# Designing an antibody Fv against Cyclonatronum acylphosphatase

The target is acylphosphatase from Cyclonatronum: MNKELSIATAARVKVEGRVQGVGFRYFVYRFAKRNDITGWVRNLDDGSVEAHFEGPEQKIGQIIQLCHEGPVGSNVKKVSVEEKQPTHQWDEFSFRYE

The starting Fv, numbered sequentially along each chain: VH: QVQLVESGGGVVQPGRSLRLSCAASGFTFSDYSMHWVRQTPDRGLEWVAIIRRNGSNKFYADSVKGRFTISRDNYKNTLYLQMNSLRAEDTAVYFCARNPDSYSPNRVPAYWGQGTLVTVSS VL: DIQMTQSPSTLSASVGDRVTITCRASQSVYSYLAWYQQKPGKAPKLLIYKASTLQTGVPSRFSGSGSGTEFTLTISGLQPDDFVTYYCLQSLILDTFGQGTKVEIK

Predicted starting complex, target first:
Amino acid sequence: MNKELSIATAARVKVEGRVQGVGFRYFVYRFAKRNDITGWVRNLDDGSVEAHFEGPEQKIGQIIQLCHEGPVGSNVKKVSVEEKQPTHQWDEFSFRYE
Amino acid sequence: QVQLVESGGGVVQPGRSLRLSCAASGFTFSDYSMHWVRQTPDRGLEWVAIIRRNGSNKFYADSVKGRFTISRDNYKNTLYLQMNSLRAEDTAVYFCARNPDSYSPNRVPAYWGQGTLVTVSS
Amino acid sequence: DIQMTQSPSTLSASVGDRVTITCRASQSVYSYLAWYQQKPGKAPKLLIYKASTLQTGVPSRFSGSGSGTEFTLTISGLQPDDFVTYYCLQSLILDTFGQGTKVEIK
């Protein structure tokens, strides 16, 4: 872990399992808002949750591990992660419905 | 002071089952995620499974998925590994392990038991 | 799945030497990399987690660095008890160990 400001990075994440209707998006949202993570989270039609995270490197790792854990009542079966370059397109972390 | 003691290993034929136990003491068992890790001389260390502290999420290596089940009894401070449909390649020393602290999402095996030997041979 | 490759497989050194062991991941694991030491007949011992955080009770001659896909364990001033096997572990997505590095005298 860097002892000063960490390097910004980004990740696209897809979470499969029983992950919709269990508070998953809010679970992710709360962590993102507290940890300087911008981007979005949404439900996909196939029953999965998709997210885009941009922020400090160590916090991106933490939110990926949180996605793997999931909230109480969820059953996470798979987390797919694609590393991305940060684009700085987002000023906040939000829900996306598209 | 953290103590983890595995038991239940032995020699079994392929296709049979074994249940391993890991008795925990010296810490608040229910606060920690727990791991099973196995080791052979030729393949080294292989992570097998993790169970979260509340038992809600369980994860398995692909090599054991569908055959092994991790579970815990937080009242008895005991971690279990039910191993079904055993194969020769499951022959290994099996360790249970605890993560470094209860507050970290980082779930690496930090404190280990002594291991119990499982031998699967005809 | 994430594959972890350690190098070298075997390393020869003398007491007092400074050595490095490298671990490479097939995709970024960010800082979620740990290092273990294992003496013959014993369980592995956690040395470092989160790439560079020293586990409680581990001597300061052990240090870790790196992020993303490439990580190093450095042992400064090898002691007699350090001539054993070392493993890396990624812990971002489940857990995957490297194949190990044996540190030998001479």

Every structure here, and every gain, loss or tie, is a computational estimate rather than a measurement.

## 1. VH N57W

What does a large aromatic ring do in place of VH Asn57, in CDR-H2? The template, meaning the best design so far, is the starting Fv, which has no reliable placement on the target and so no contacts to assign.

The variant is less likely to bind, by the model. Its placement is also uncertain, leaving the drop unexplained.

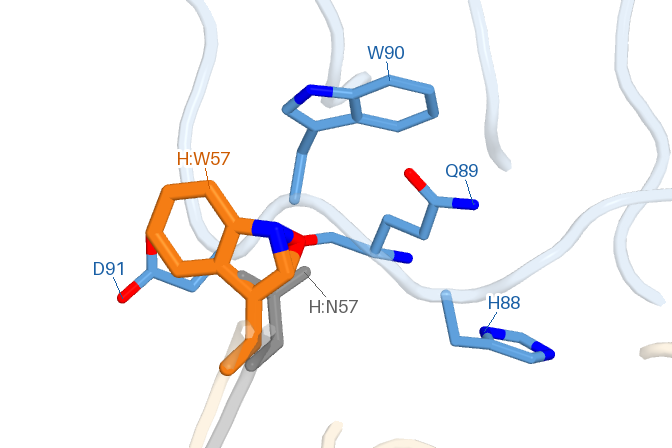
VH N57W near target Gln89 and Trp90, with the old binder overlaid on the new pose, the old side chain gray, the new one orange and target residues blue. Each close-up shows one of several predicted models, with close polar atoms joined by dashes; the discussion ignores those that don't recur across predictions.

## 2. VL Y30V

How does the small, branched valine compare with VL Tyr30 in CDR-L1, whose partners are still unknown?

The predicted effect is negative. The swap removes a ring and a hydroxyl, but without a dependable pose neither loss can be tied to the result.

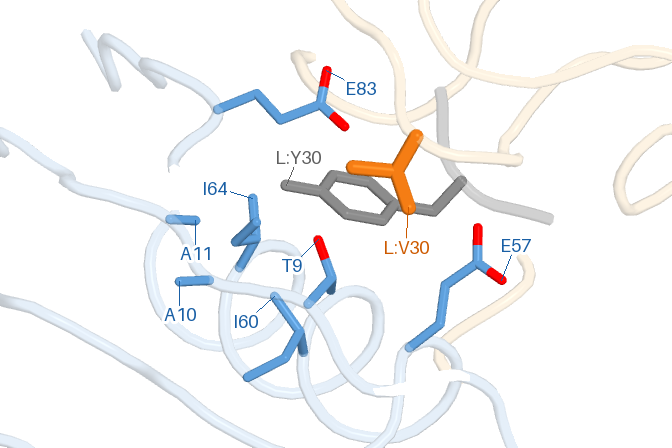
VL Y30V with target Thr9, Ala10, Glu57 and Ile60.

## 3. VH N57Y, VL Y30R and VL L94Y

What if VH Asn57 and CDR-L3's VL Leu94 become tyrosines while VL Tyr30 becomes arginine? None has established contacts.

This variant comes out behind in the prediction. It finds no settled position, and the three effects cannot be separated.

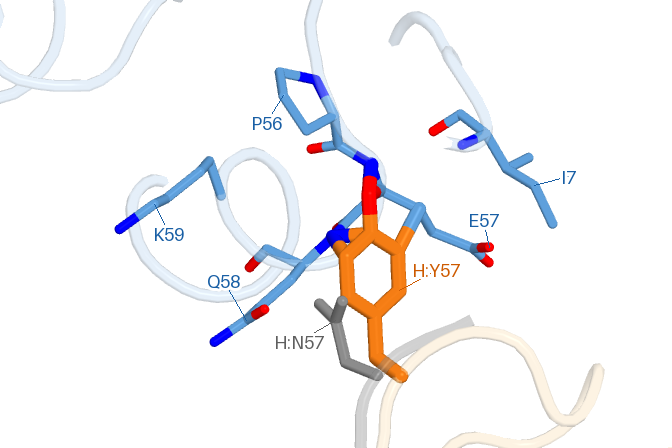
VH N57Y near target Glu57 and Gln58, with the old binder overlaid on the new pose.

## 4. VH F59L and VL S28E

What follows from trading VH Phe59 in CDR-H2 for leucine and putting an acid at VL Ser28 in CDR-L1? Neither has a known partner.

By the model, binding is less likely. The pose remains unresolved and offers no reason.

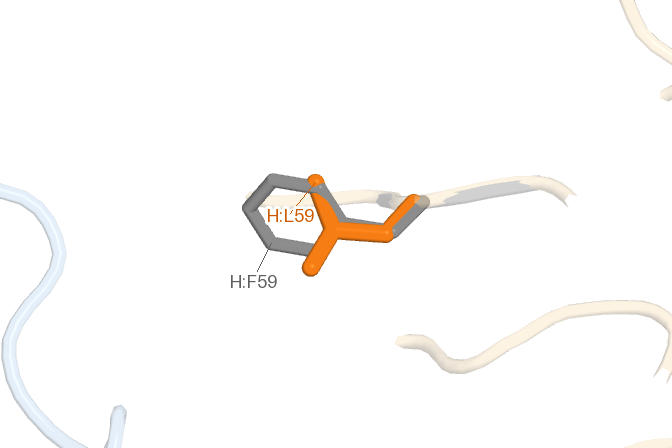
VH F59L, with the old binder overlaid on the new pose and no target residue close enough to draw.

## 5. VH N57V and VH N106T

Can branched side chains stand in for VH Asn57 and CDR-H3's VH Asn106, both still without defined contacts?

The predicted effect is negative, again with no trustworthy pose to interpret. The starting Fv remains the template.

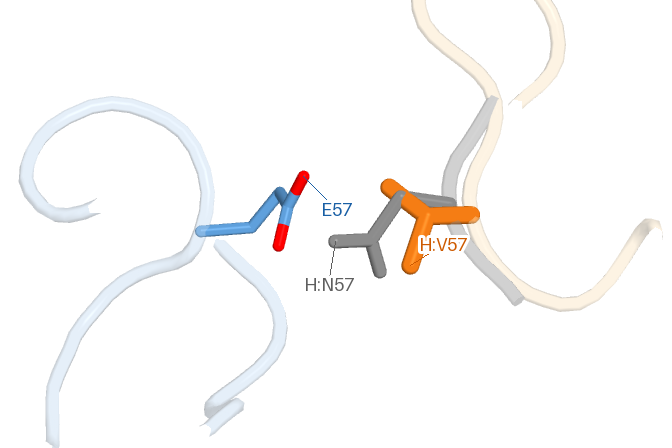
VH N57V near target Glu57, with the old binder overlaid on the new pose.

## 6. VH S56N, VL Y32Q and VL S91D

What do two amides and an acid bring to CDR-H2, CDR-L1 and CDR-L3? The serines and tyrosine they replace have no assignable contacts.

The variant comes out far ahead in the prediction and becomes the template. A defined pose appears: VL Gln32 lies against Gly61 and Gln65 on a target helix and hydrogen-bonds to Gln65. VL Asp91 bonds to Gln65 through both backbone and side chain, while VH Asn56 only grazes target Ser74 and Asn75. Satisfying the Gln65 amide, both a donor and an acceptor, may anchor the Fv, though no swap is tested alone.

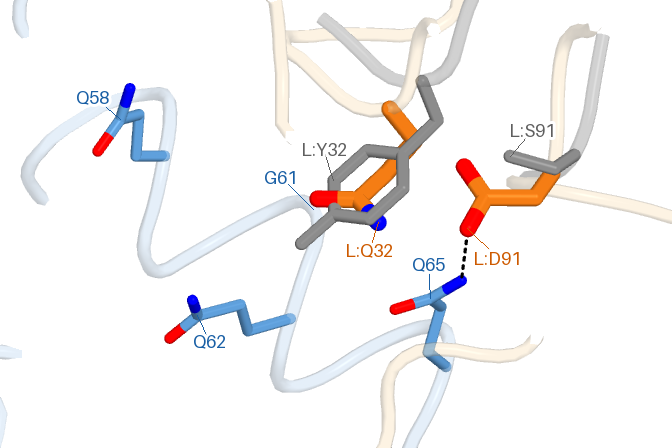
VL Y32Q and S91D with target Gly61, Gln62 and Gln65.

## 7. VH N57Q, VL D91A and VL L92Y

What happens when three contact residues change size? VH Asn57 hydrogen-bonds to the backbone of target His68, Glu69 and Val76. VL Asp91 bonds to Gln65, and VL Leu92 rests on Gly61 and Ile64.

The modelled interface deteriorates sharply, and the pose is no longer reliable. Glutamine may overshoot the backbone groups, alanine has no polar side chain, and tyrosine may crowd the helix. Any of these could be responsible.

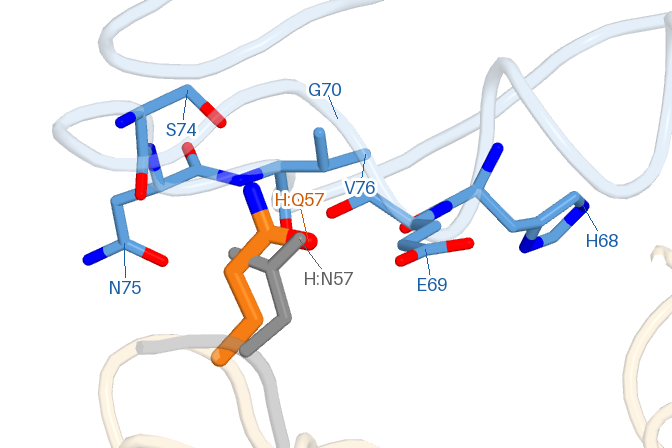
VH N57Q with target His68, Glu69 and Val76, the variant overlaid on the earlier pose.

## 8. VL Y30R

Can arginine do the work of VL Tyr30? The tyrosine sits between a target strand and helix, touching Thr9, Glu57, Ile60, Gly61 and Ile64 and hydrogen-bonding to the Ala10 backbone.

This single swap makes the Fv far less likely to bind, by the model, and no dependable pose remains. Although Glu57 offers an opposite charge, this partly hydrophobic patch probably suits a flat ring better than a flexible, charged chain.

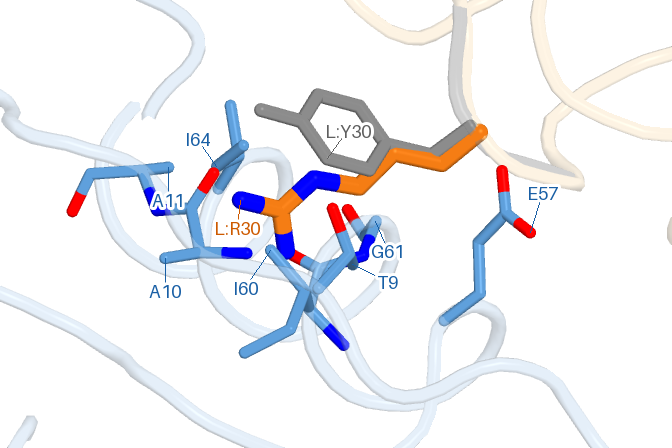
VL Y30R with target Ala10, Glu57, Ile60 and Ile64, the variant overlaid on the earlier pose.

## 9. VH R53Y, VH N106D and VL I93T

How do an aromatic, an acid and a small hydroxyl residue fare together? VH Arg53 has no lasting contact, VH Asn106 brushes target Gln65, and VL Ile93 leans on His68 and Val81.

The modelled interface improves, and all three swaps enter the template. VH Asp106 hydrogen-bonds to target Gln62, VL Thr93 keeps only the His68 contact, and VH Tyr53 finds no regular partner. VH Arg52 gains a salt bridge to target Glu69, and VH Asn57 shifts a backbone bond from Glu69 to Gly70. The new polar pairs may outweigh the losses, which include VL Tyr30's bond to Ala10.

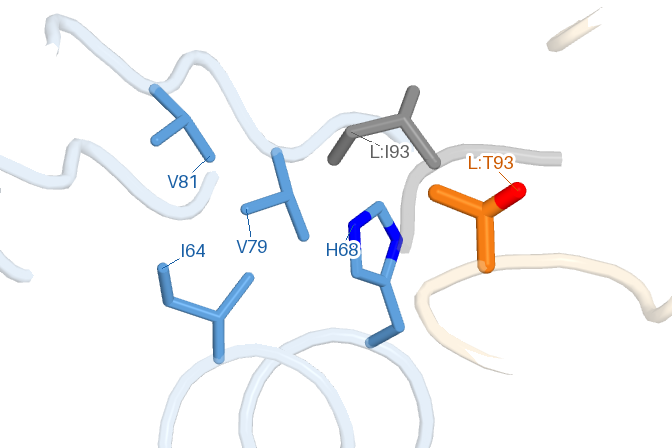
VL I93T with target Ile64, His68, Val79 and Val81.

## 10. VL D95N

What does removing the charge from VL Asp95 do? This CDR-L3 residue has no consistent contact with the target.

The predicted effect is positive, so the swap is kept. Asn95 has no steady partner either, but VH Tyr53 now hydrogen-bonds to target Glu69, and VH Asn57 bonds to the His68 and Glu69 backbone instead of Gly70. The benefit seems indirect, perhaps through loop shape or less repulsion from the target's acids.

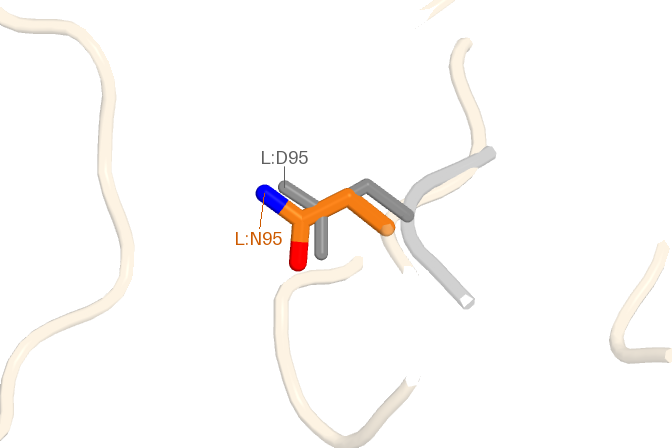
VL D95N, with the old binder overlaid on the new pose and no target residue close enough to draw.

## 11. VL Y30F and VL L92A

What comes of trimming two side chains beside target Ile64? VL Tyr30 also touches Thr9, Glu57 and Ile60, and here bonds to the Ala10 backbone again. VL Leu92 covers Ile64 and bonds to Gln65 through its backbone.

The variant falls far behind in the prediction. Phe30 still packs broadly but has no hydroxyl for Ala10, and Ala92 only skims Ile64, Gln65 and His68. The missing bond, the thinner hydrophobic cover or both may explain the drop.

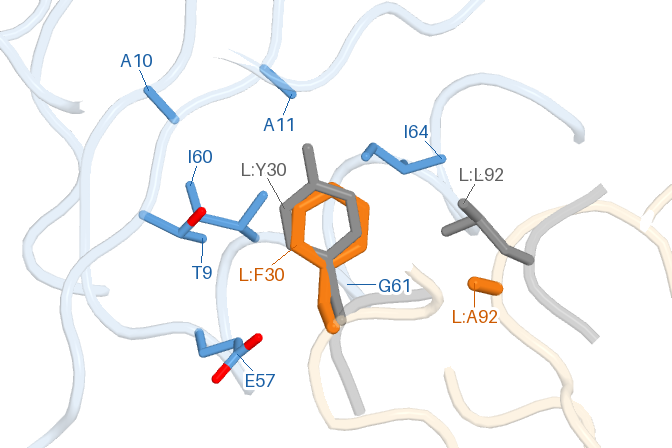
VL Y30F and L92A with target Ala10, Ile60 and Ile64.

## 12. VH P105S, VL K50R and VL D91E

How does the Fv respond to a serine in CDR-H3 and two charge-preserving swaps? VH Pro105 rests on target Gln65 and Leu66, VL Lys50 in CDR-L2 grazes Gln62, and VL Asp91 now bonds to Gln65 only through its backbone.

The prediction is essentially level, and the template stays. VH Ser105 gains a hydrogen bond to target Glu69 but leaves Leu66, possibly an even trade. VL Arg50 and Glu91 repeat their predecessors' contacts.

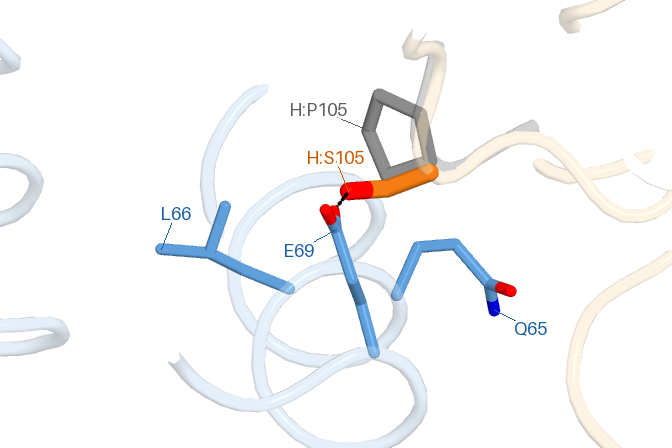
VH P105S with target Gln65, Leu66 and Glu69.

## 13. VH Y53W, VH F59E and VL S28R

What do a larger ring and two new charges do? VH Tyr53 touches and hydrogen-bonds to target Glu69, VH Phe59 lies on His68 and Val76, and VL Ser28 touches Glu83.

By the model this variant is more likely to bind, and it becomes the template. VL Arg28 forms salt bridges with target Glu57 and Glu83, and VH Glu59 hydrogen-bonds to His68. VH Trp53 stays against Glu69 without the bond. Pairing arginine with two acids is a plausible source of the gain, though it is not isolated.

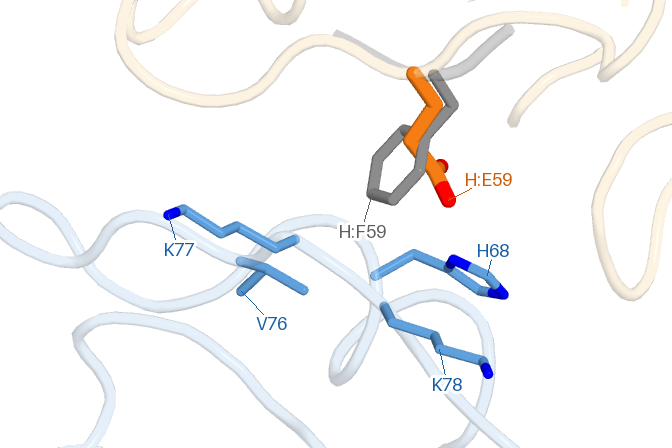
VH F59E with target His68, Val76 and Lys77.

## 14. VL R28L, VL Y30R and VL D91H

What if CDR-L1's arginine moves from position 28 to 30, with histidine at 91? VL Arg28 pairs with target Glu57 and Glu83, VL Tyr30 fills the patch around Ala10 and Ile60, and VL Asp91 holds Gln65 by a backbone bond.

The predicted effect is strongly negative, with no credible pose. Y30R was already damaging alone, and leucine cannot form salt bridges, so little can be inferred about His91.

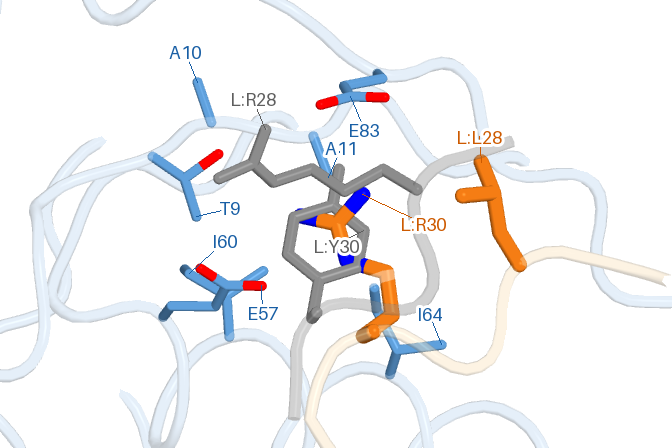
VL Y30R and R28L with target Ala10, Glu57, Ile60 and Glu83.

## 15. VL S31W and VL D91H

How does that histidine fare alongside tryptophan at VL Ser31? The serine touches target Gln58, and VL Asp91 has its backbone bond to Gln65.

The variant comes out ahead in the prediction, and both swaps join the template. VL Trp31 spreads over target Glu57 and Gln58 and hydrogen-bonds to Glu57, while His91 preserves the Gln65 bond. The indole, offering both a broad face and an NH donor, is the likelier contributor, although losing Asp91's charge could also matter.

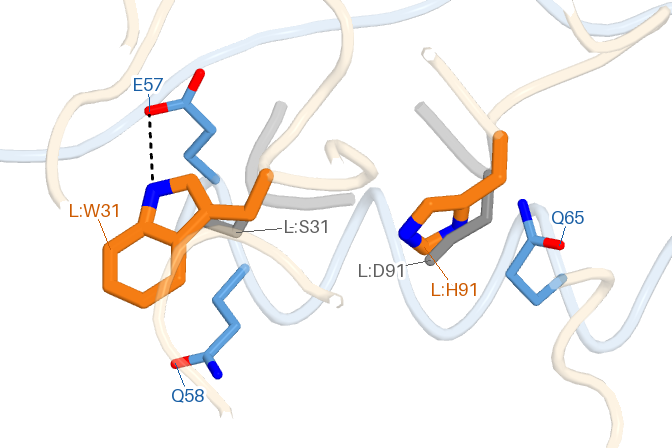
VL S31W and D91H with target Glu57, Gln58 and Gln65.

## 16. VH N56T, VL W31I and VL L92W

What happens with tryptophan at VL 92 instead of 31, plus threonine at VH 56? VH Asn56 brushes target Asn75, and VL Trp31 holds Glu57 and Gln58. VL Leu92 contacts Ile64 and Val81, with backbone bonds to Gln65 and His68.

The model finds binding much less likely and cannot place the Fv with confidence. Isoleucine cannot bond to Glu57, and tryptophan may be too bulky for the leucine's space, but their shares are unknown.

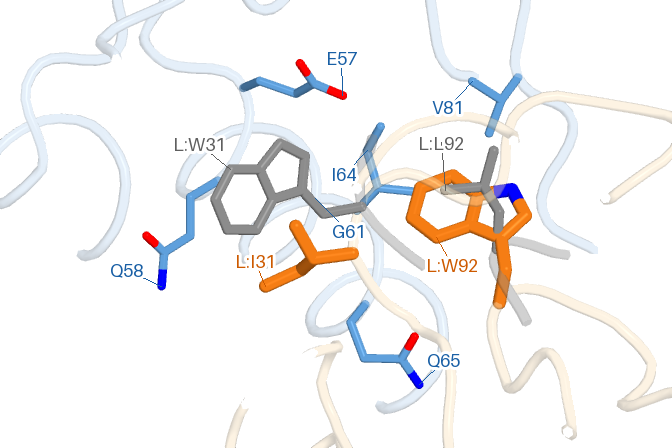
VL L92W and W31I with target Glu57, Gln58, Ile64 and Val81.

## 17. VH E59F, VH R107S and VL Y30F

What follows from replacing three hydrogen-bonding side chains? VH Glu59 bonds to target His68 and touches Lys77. VH Arg107, in CDR-H3, lies on Gln65 and His68 and bonds to the latter, while VL Tyr30 bonds to the Ala10 backbone.

The modelled interface deteriorates markedly. VH Phe59 rests on His68 and Val76, VH Ser107 hardly reaches Gln65, and VL Phe30 packs widely, but the hydrogen bonds are gone. Packing alone apparently cannot replace them.

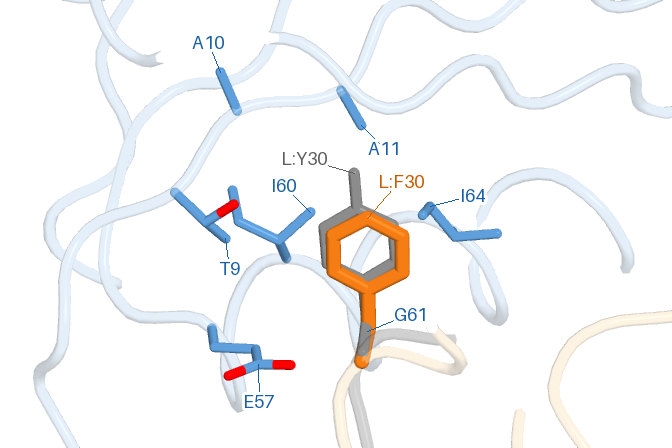
VL Y30F with target Ala10, Glu57, Ile60 and Ile64.

## 18. VH R52L, VH Y103G and VL L92P

How do leucine, glycine and proline behave in these loops? VH Arg52 touches target His68, and VH Tyr103 has no persistent partner. VL Leu92 contacts Ile64 and Val81 and bonds through its backbone to Gln65 and His68.

The variant ends up far behind in the prediction, without a secure pose. Proline lacks a backbone NH and may distort CDR-L3, glycine may loosen CDR-H3, and leucine removes a charge near target Glu69. No single cause can be assigned.

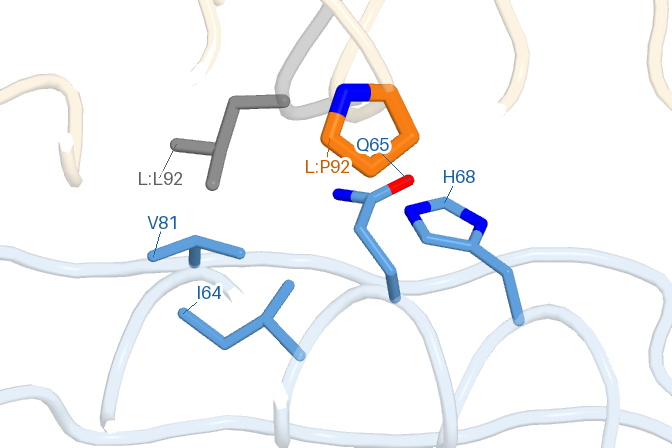
VL L92P with target Ile64, Gln65, His68 and Val81, the variant overlaid on the earlier pose.

## What this target wants from a binder

The best design is variant 15, with a confidently modelled interface and far better predicted binding than the start: VH: QVQLVESGGGVVQPGRSLRLSCAASGFTFSDYSMHWVRQTPDRGLEWVAIIRWNGNNKEYADSVKGRFTISRDNYKNTLYLQMNSLRAEDTAVYFCARNPDSYSPDRVPAYWGQGTLVTVSS VL: DIQMTQSPSTLSASVGDRVTITCRASQRVYWQLAWYQQKPGKAPKLLIYKASTLQTGVPSRFSGSGSGTEFTLTISGLQPDDFVTYYCLQHLTLNTFGQGTKVEIK

It carries VH R53W, S56N, F59E and N106D, and VL S28R, S31W, Y32Q, S91H, I93T and D95N.

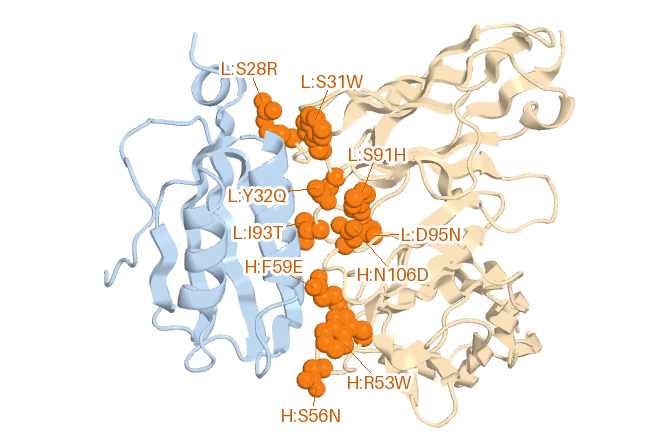
The final complex, with the target pale blue, the binder pale orange and side chains that differ from the start as orange spheres.

The predictions favor a binder that covers the target helix from Glu57 to Glu69 and its neighboring strands. Near Glu57, they favor arginine at VL 28 to bridge Glu57 and Glu83, tyrosine at VL 30 to cover Ile60 and bond to the Ala10 backbone, and tryptophan at VL 31 over Glu57 and Gln58.

Midway along the helix, VL Gln32 and VH Pro105 flank target Gln65, and VL Leu92 supplies a medium-sized hydrophobic side chain for Ile64 and Val81. VL 91 bonds to Gln65 through its backbone and appears to tolerate aspartate, glutamate or histidine. At the far end, the favored residues are polar: VH Glu59 and Arg107 bond to target His68, VH Asn57 to the backbone of His68, Glu69 and Val76, and VL Thr93 to the Val79 backbone.

The clearest thing to avoid is arginine at VL 30. Every variant that replaces VL Tyr30, VL Leu92 or VH Asn57 comes out behind in the prediction, although most carry other swaps too. Overall, the predictions favor keeping these three and adding side chains that combine packing with a hydrogen bond or salt bridge.